Designing a minibinder for a type I restriction-modification specificity protein

The starting binder covers a largely hydrophobic surface of helices and a neighbouring strand on its target, a type I restriction-modification DNA specificity domain-containing protein from Eubacteriales.

Target sequence: MAKIYPYYGATSLMDYVDNYLFDGIYLLIGEDGTVVDSLGFPILQYVYGQFWVNNHAHIITGKGGFSVEELYLFFSLTNIKSIVTGAVQQKVSQQNLKKVSAIIPSKDALSAFDELIQPIFSQIRNLRDENARLIDLRDALLPKLMSGELDVSNIDL

Starting binder, 80 residues: MPYLTDDNLTPEEREAIDVLKRAFAEIQRAAGNSEARRRYGLSDEIVGEITDLLRRLEASGGSPSPEAIEAFRRFVREIL

This is the structural model for those sequences.
Amino acid sequence: MAKIYPYYGATSLMDYVDNYLFDGIYLLIGEDGTVVDSLGFPILQYVYGQFWVNNHAHIITGKGGFSVEELYLFFSLTNIKSIVTGAVQQKVSQQNLKKVSAIIPSKDALSAFDELIQPIFSQIRNLRDENARLIDLRDALLPKLMSGELDVSNIDL
Amino acid sequence: MPYLTDDNLTPEEREAIDVLKRAFAEIQRAAGNSEARRRYGLSDEIVGEITDLLRRLEASGGSPSPEAIEAFRRFVREIL
Repeated sequence: MAKIYPYYGATSLMDYVDNYLFDGIYLLIGEDGTVVDSLGFPILQYVYGQFWVNNHAHIITGKGGFSVEELYLFFSLTNIKSIVTGAVQQKVSQQNLKKVSAIIPSKDALSAFDELIQPIFSQIRNLRDENARLIDLRDALLPKLMSGELDVSNIDL
Repeated sequence: MPYLTDDNLTPEEREAIDVLKRAFAEIQRAAGNSEARRRYGLSDEIVGEITDLLRRLEASGGSPSPEAIEAFRRFVREIL
């Protein structure tokens, strides 16, 4: 079975696996490890498609009027140093993540802003999906071109 | 790659996301101010930058639905 599905850790892609547990758009926030940058902002992974995640990341979908994209923007702007525990092995617990103090826009503002940003994020995903397909095509064809195995006379490049 | 991190953004993606981050920060600031809450608080500069992103999206063959484009135009006219 092909290992085509991303497997995410706390702050990075770790591997590819042959199955998935999630299908959709999610925000991953590191729970354990080096989970904030040098300024105290959380290390975020905005992930989409079919994937798996280890148990060292918080897995977040839209809730409370926020879309996933709005949560991505919100946490990008939110310093969480005050709720991080540990030095070398940092932790952001679920309890402490709920204590993040921030001004929350109204549901109407969140809904209006979401309508604004969704086409932009959709285009980012579409372009990345197209680039991934082009890379896969290159990787399938390049070894055959280099070896002389593939006859390119009837391939529309 | 089906994920975004600070390390893997293209220059165009970073520009777009930075505009949206600044826009969200303005909406948060407006939510703390009773007058600005009614108008969502986006500055003319940010509205212009978002408008330019959407125009470039259309020109590059991006696929926002006609409904989403009209919703944005209405957002600009009526809420901001």

The binder's opening loop runs along target Tyr46 to Tyr48, its first helix crosses Leu73, Phe113 and Ile120, and its other two helices meet Leu116 and Pro119. All structures and binding changes here are computed by a model, not measured. Each trial edits the reference, the best design so far. Edited residues are always the binder's, and the partners they touch are the target's.

1. Problem: What do N8M, A16E and I17E do? Asn8 hydrogen-bonds to Arg128, while in the first helix Ala16 grazes Ile120 and Ile17 rests on Tyr72. Solution: The set is predicted to be severely damaging, and the model cannot place the binder reliably. Methionine lacks asparagine's polar amide, and two new charges face hydrophobic partners, so either could be responsible.

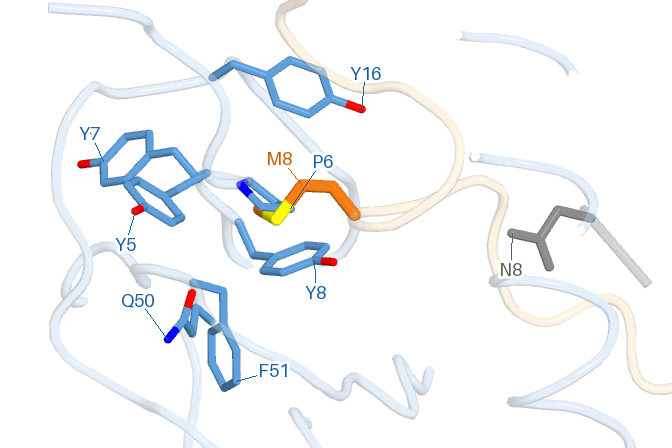
N8M overlaid on the reference pose near target Tyr5, Tyr8 and Tyr16, with the old side chain gray, the new one orange and target residues blue. Here and below, any dashes link polar atoms that lie close in one sampled model; a bond that most other predictions lack is treated as absent in the text.

2. Problem: How do A31Q and A68S fare? Ala31 in the first helix touches Pro105, and Ala68 in the third touches Pro119. Solution: The pair is predicted to be tolerated, and the reference stays. Gln31 keeps Pro105 and hydrogen-bonds to the Ser106 backbone, while Ser68 has no lasting partner. The gain and loss may cancel, or both may be minor.

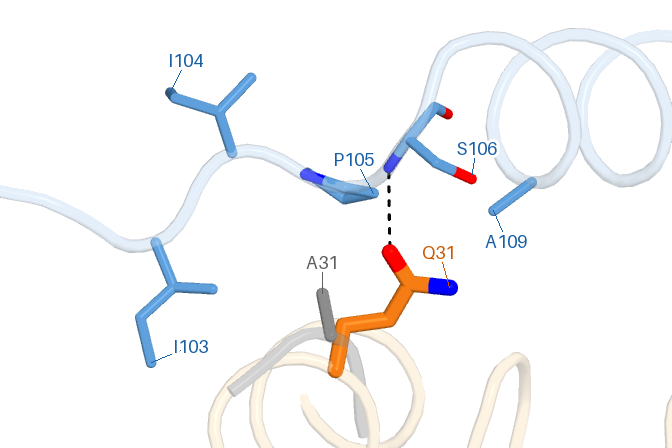
A31Q beside target Ile103, Pro105 and Ser106.

3. Problem: What follows from L20Y and F24E, both in the first helix? Leu20 contacts Leu73, Ile117, Ile120 and Phe121. Phe24 sits among Phe66, Leu73, Phe74, Leu77, Pro105, Leu110 and Phe113. Solution: The prediction is heavily damaging, with no dependable binding pose. Burying glutamate among oily side chains is probably costly, and tyrosine may crowd the space leucine filled.

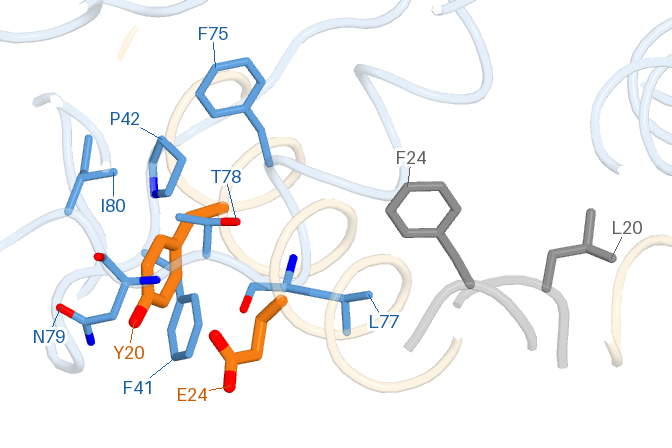
L20Y and F24E overlaid on the reference pose near target Phe41, Phe75 and Leu77.

4. Problem: What about L4V, I17W and F24R? Leu4 in the opening loop pairs its backbone with Tyr46 and touches Ile124 and Arg128. Ile17 meets Tyr72, and Phe24 fills the hydrophobic patch around Leu73. Solution: These edits are predicted to be very damaging, leaving the placement uncertain. Charge at position 24 is again a suspect, though the shorter valine and bulkier tryptophan could contribute.

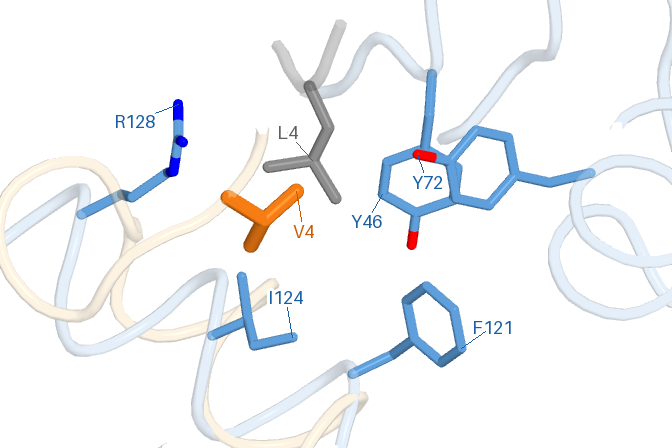
L4V overlaid on the reference pose near target Tyr46, Ile124 and Arg128.

5. Problem: What happens with P66A and E78L? Both old residues lie in the third helix without a regular target partner. Solution: The edits are predicted to be tolerated and are not carried forward. Neither new side chain engages the target, which probably explains the unchanged result.

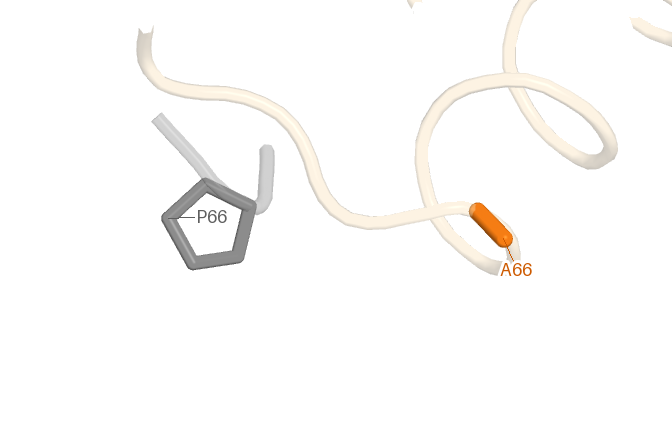
P66A with the old binder overlaid on the new pose and no target residue close enough to draw.

6. Problem: How does the first helix take K21V, F24Y and A25N? Lys21 lies against Ser76 and Leu77, Phe24 occupies its hydrophobic patch, and Ala25 brushes Leu77. Solution: The combination is predicted to be damaging. Val21 trades Ser76 for Leu73, Asn25 rests on Leu77, and Tyr24 keeps every partner but Leu110. Binder Gln28 loses its hydrogen bond to the target's Ile103 backbone. The added hydroxyl may sit poorly in the patch, but it is not tested alone.

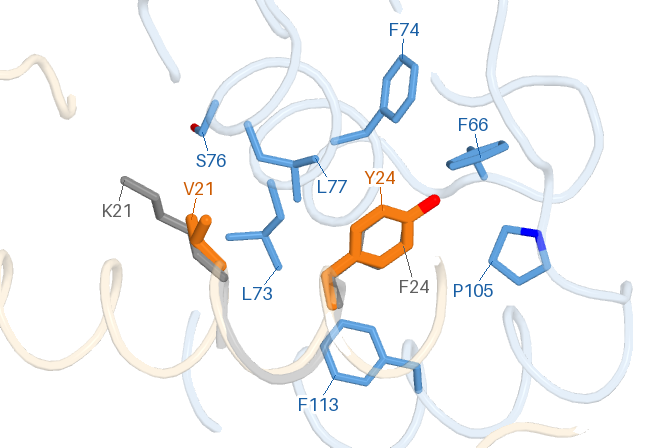
F24Y and K21V among target Leu73, Phe74, Leu77 and Phe113.

7. Problem: What comes of P2G, K21Q and I50F? Pro2 lies on Tyr48 and pairs with its backbone, Lys21 touches Ser76 and Leu77, and Ile50 in the second helix meets Leu116. Solution: The predicted verdict is tolerated, so the reference stands. Gly2 retains the backbone bond, Gln21 hydrogen-bonds to Ser76, and Phe50 adds Phe113, Ile117 and Ile120. Binder Met1 swaps its hydrogen bonds for packing, so losses may offset the gains.

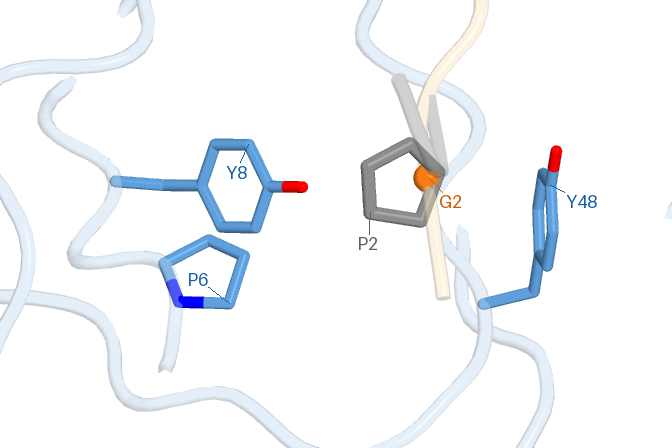
P2G beside target Pro6, Tyr8 and Tyr48.

8. Problem: Where do P2W, K21M and A68I lead? The old residues contact Tyr48, Ser76 with Leu77, and Pro119, respectively. Solution: Together they are predicted to be strongly damaging, and no reliable complex emerges. All three positions accepted small or polar replacements earlier, so hydrophobic bulk may be the difficulty.

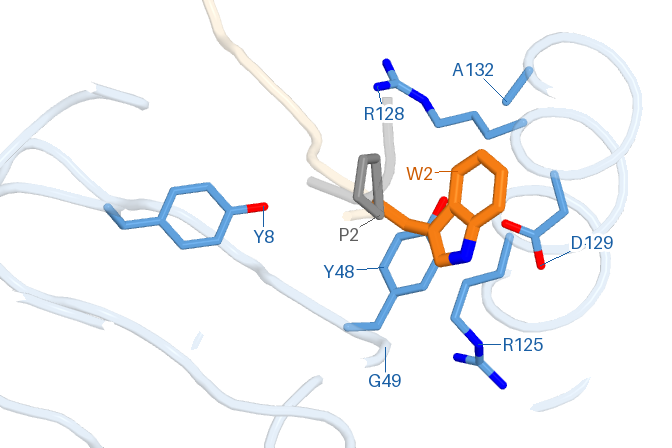
P2W overlaid on the reference pose near target Tyr8, Tyr48 and Arg128.

9. Problem: What is the effect of E45P, I46N and E58Q? All three sit in the second helix, and none holds a target contact. Solution: The set is predicted to be advantageous and becomes the reference. The new residues also stay clear of the target. Binder Leu57 gains target Ile120, and binder Phe24 loses target Phe66, which hardly explains the result. Proline near the helix start or the removal of two negative charges might help indirectly.

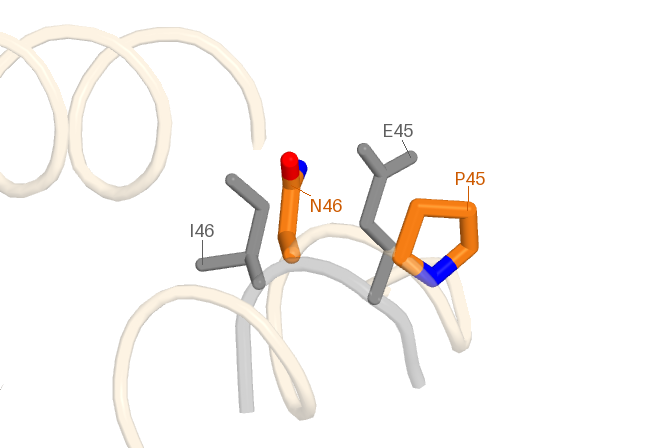
E45P and I46N, with no target residue near enough to draw.

10. Problem: How do F24I, L57G and R74H work out? Phe24 touches Phe74, Leu77, Pro105, Leu110 and Phe113, and Leu57 meets Ile120. Arg74 in the third helix now has no stable partner. Solution: The outcome is predicted to be severely damaging, without a trustworthy pose. Isoleucine may not fill the ring's space, and glycine both removes packing and tends to loosen helices.

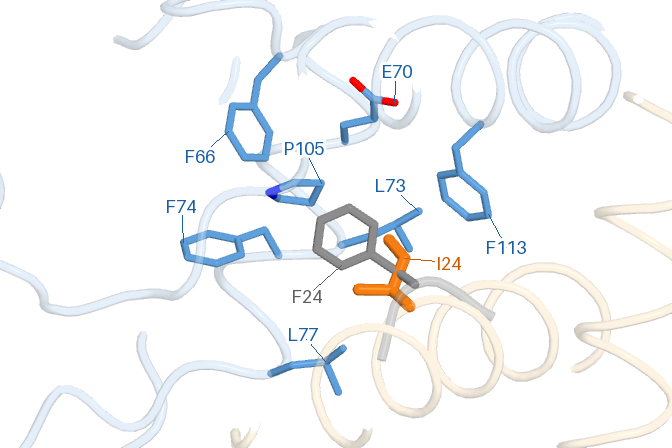
F24I among target Leu73, Phe74, Pro105 and Phe113.

11. Problem: What do M1K, E13R and R74M bring? Met1 makes backbone hydrogen bonds to Tyr48 and Arg128. Glu13 in the first helix touches Ile124 and forms a salt bridge with Arg128, while Arg74 is unpartnered. Solution: They are predicted to be highly damaging, and the binder's position becomes unclear. Two new positive charges near target Arg128, one replacing its acidic partner, plausibly cause repulsion.

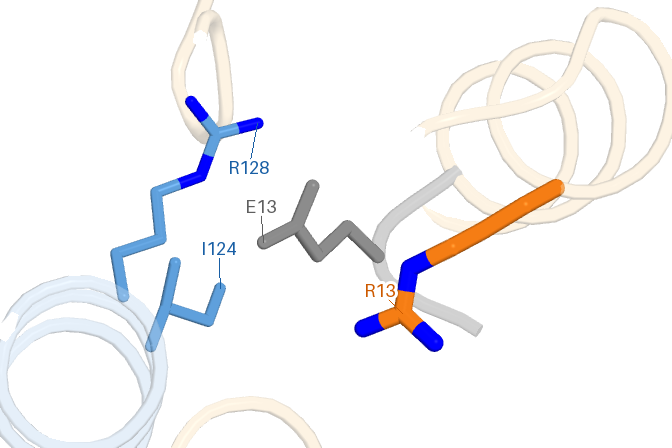
E13R overlaid on the reference pose beside target Ile124 and Arg128.

12. Problem: What happens under I50V, F75M and I79V? Ile50 touches Leu116, while Phe75 and Ile79 in the third helix touch Ala112 and Ala109. Solution: These edits are predicted to be tolerated, leaving the reference in place. The binder shifts, and all three positions lose their target contacts. Those contacts may matter little, or the new pose may compensate.

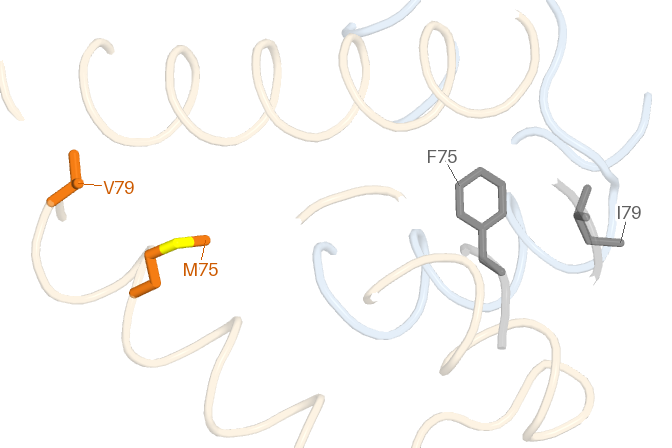
F75M and I79V with the old binder overlaid on the new pose and no target residue close enough to draw.

13. Problem: How about K21S, F24I and F72W? Lys21 contacts Ser76 and Leu77, Phe24 sits between Phe74 and Phe113, and Phe72 in the third helix meets Leu116. Solution: The prediction is very damaging, with no convincing placement. F24I has now appeared in two such sets with different companions, which suggests, without proving, that hydrophobicity alone is not enough at position 24.

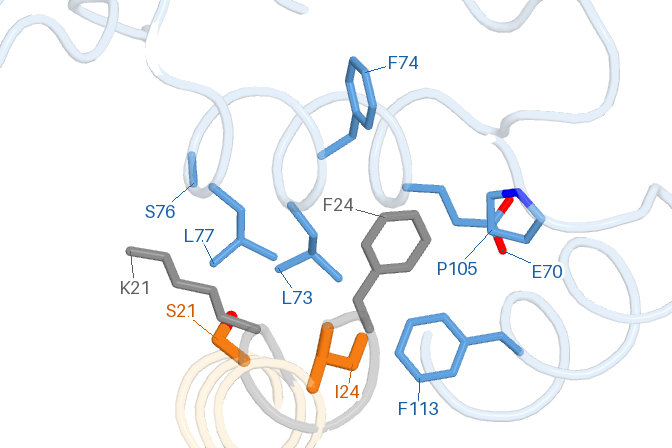
F24I and K21S overlaid on the reference pose near target Phe74, Ser76, Leu77 and Phe113.

14. Problem: What results from L20P, A68I and F75L? Leu20 contacts Leu73, Ile117, Ile120 and Phe121, Ala68 skims Leu116, and Phe75 touches Ala112. Solution: This trio is predicted to be damaging. Pro20 keeps only Ile117 and Ile120, Ile68 still just skims Leu116, and Leu75 loses contact. Since that last loss was tolerated earlier, proline is the likelier cause, covering less surface and straining the helix.

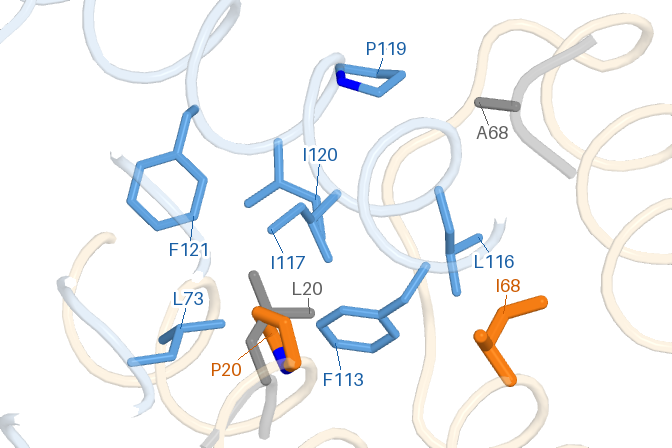
L20P and A68I near target Leu73, Leu116, Ile117 and Ile120.

15. Problem: What do L4I, E13D and R74E change? Leu4 contacts Tyr46, Ile124 and Arg128, Glu13 touches Ile124 and pairs with Arg128, and Arg74 has no regular partner. Solution: They are predicted to be strongly damaging. Ile4 loses Ile124, yet its backbone bond survives, as does the salt bridge from Asp13. The contacts do not explain so large a drop. All three sets altering Arg74 fare badly, so it may have an indirect role.

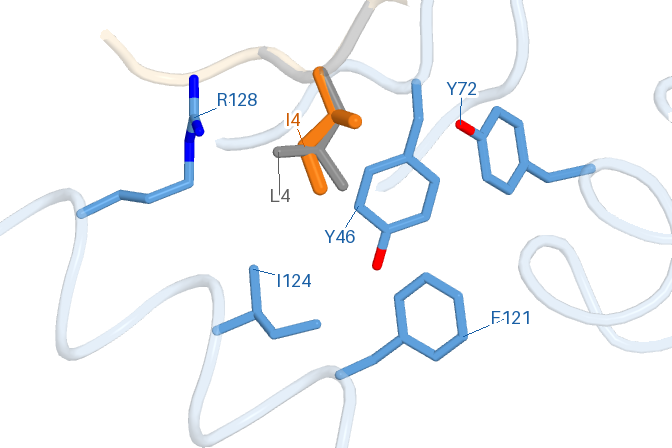
L4I beside target Tyr46, Ile124 and Arg128.

16. Problem: How do I17S, A31V and A71V turn out? Ile17 rests on Tyr72, Ala31 lightly touches Ile103 to Pro105, and Ala71 in the third helix grazes Glu115. Solution: The set is predicted to be severely damaging, and the model settles on no reliable pose. Serine probably gives up packing on Tyr72, and valine suits helices less well than alanine.

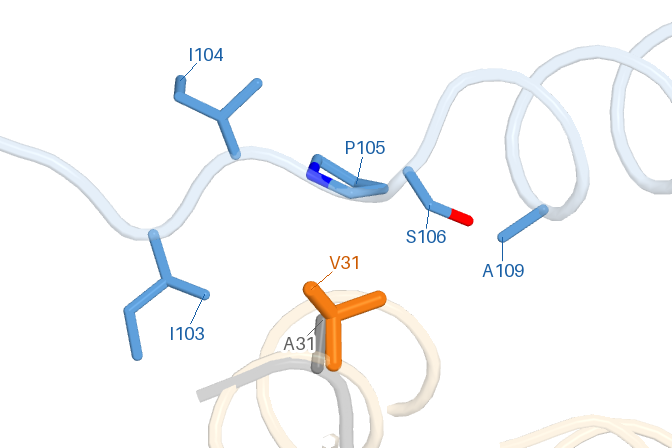
A31V beside target Ile103, Ile104 and Pro105.

17. Problem: What follows from R37E and G41V? Both lie in the loop after the first helix, without consistent target contacts. Solution: The pair is predicted to be advantageous and becomes the reference. The pose shifts, and Val41 nestles against Phe66, Phe74, Val100 and Ser101, pairing its backbone with Val100. Glu37 only brushes Ala102 and Ile103. Binder Arg38 gains hydrogen bonds to target Ser101, while binder Phe24 gives up target Leu77 and Leu110. Valine's hydrophobic, strand-friendly side chain may anchor the loop, though the charge reversal could also contribute.

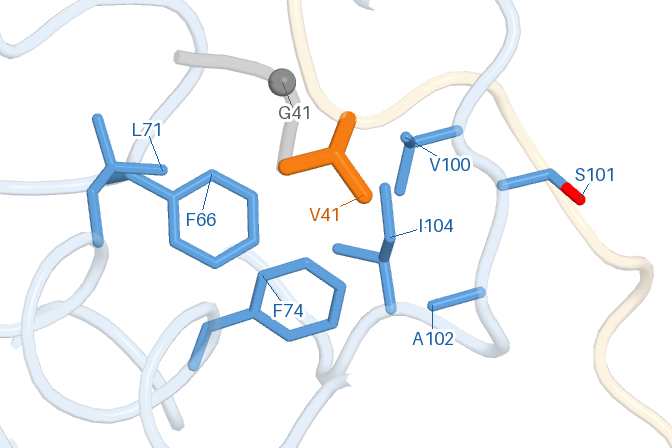
G41V near target Phe66, Phe74, Val100 and Ser101, with the old binder overlaid on the new pose.

18. Problem: What is the effect of A31Y, R38L and V47T? Ala31 touches Pro105. Arg38 hydrogen-bonds to Ser101 and lies on Ala102 and Ile103, and Val47 in the second helix contacts His58, Ile60, Gln94 and Lys98. Solution: The edits are predicted to be heavily damaging. Tyr31 moves to Ser106 and Ala109, Leu38 to Phe74, Phe75, Lys98 and Val100, and Thr47 keeps only Ile60. Binder Arg39 loses its backbone bond to target Ala102, suggesting that the loop slips out of register.

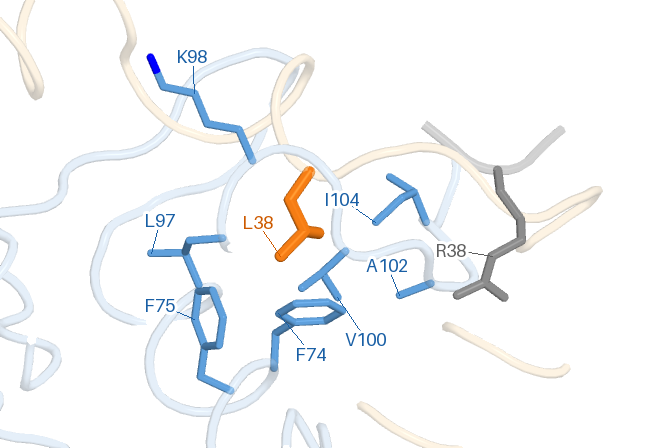
R38L near target Phe74, Phe75, Lys98 and Val100, with the old binder overlaid on the new pose.

The best design comes from trial 17 and carries E45P, I46N, E58Q, R37E and G41V. Its modelled interface is confident and far better than the starting one.

Final binder: MPYLTDDNLTPEEREAIDVLKRAFAEIQRAAGNSEAERRYVLSDPNVGEITDLLRRLQASGGSPSPEAIEAFRRFVREIL

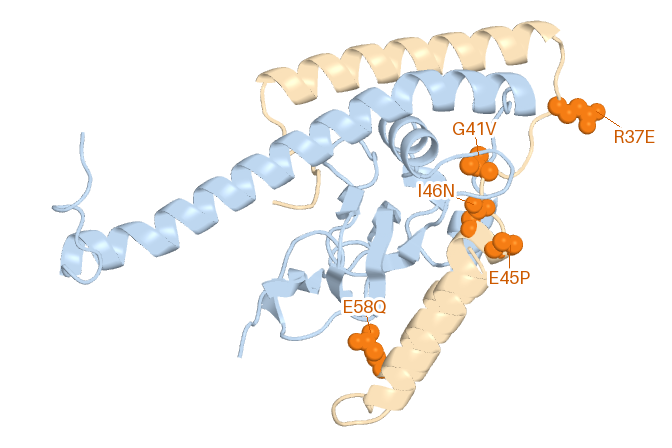
The final complex, with the target pale blue, the binder pale orange and side chains that differ from the start as orange spheres.

What does this target want? Because the edits come in groups, single-position preferences remain inferences. The predictions favor an opening loop paired with target Tyr46 and Tyr48, with binder Leu4 for packing and Asn8 and acidic Glu13 facing target Arg128. In the binder's first helix, they favor hydrophobic Ile17 and Leu20 and aromatic Phe24 against target Tyr72, Leu73, Phe74 and Phe113.

They also favor a binder loop that follows target Val100 to Ala102, with hydrogen-bonding Arg38 and compact, hydrophobic Val41. In the final pose the second helix joins in, with binder Asn46 bonding to target Thr61, Val47 resting on target Ile60, and Gln58 bonding to target Trp52 and Asn55.

The predictions disfavor replacing Phe24, especially with a charge, putting proline at position 20, adding positive charge near target Arg128, and disturbing the loop around position 38. Extra contacts alone do not ensure better predicted binding.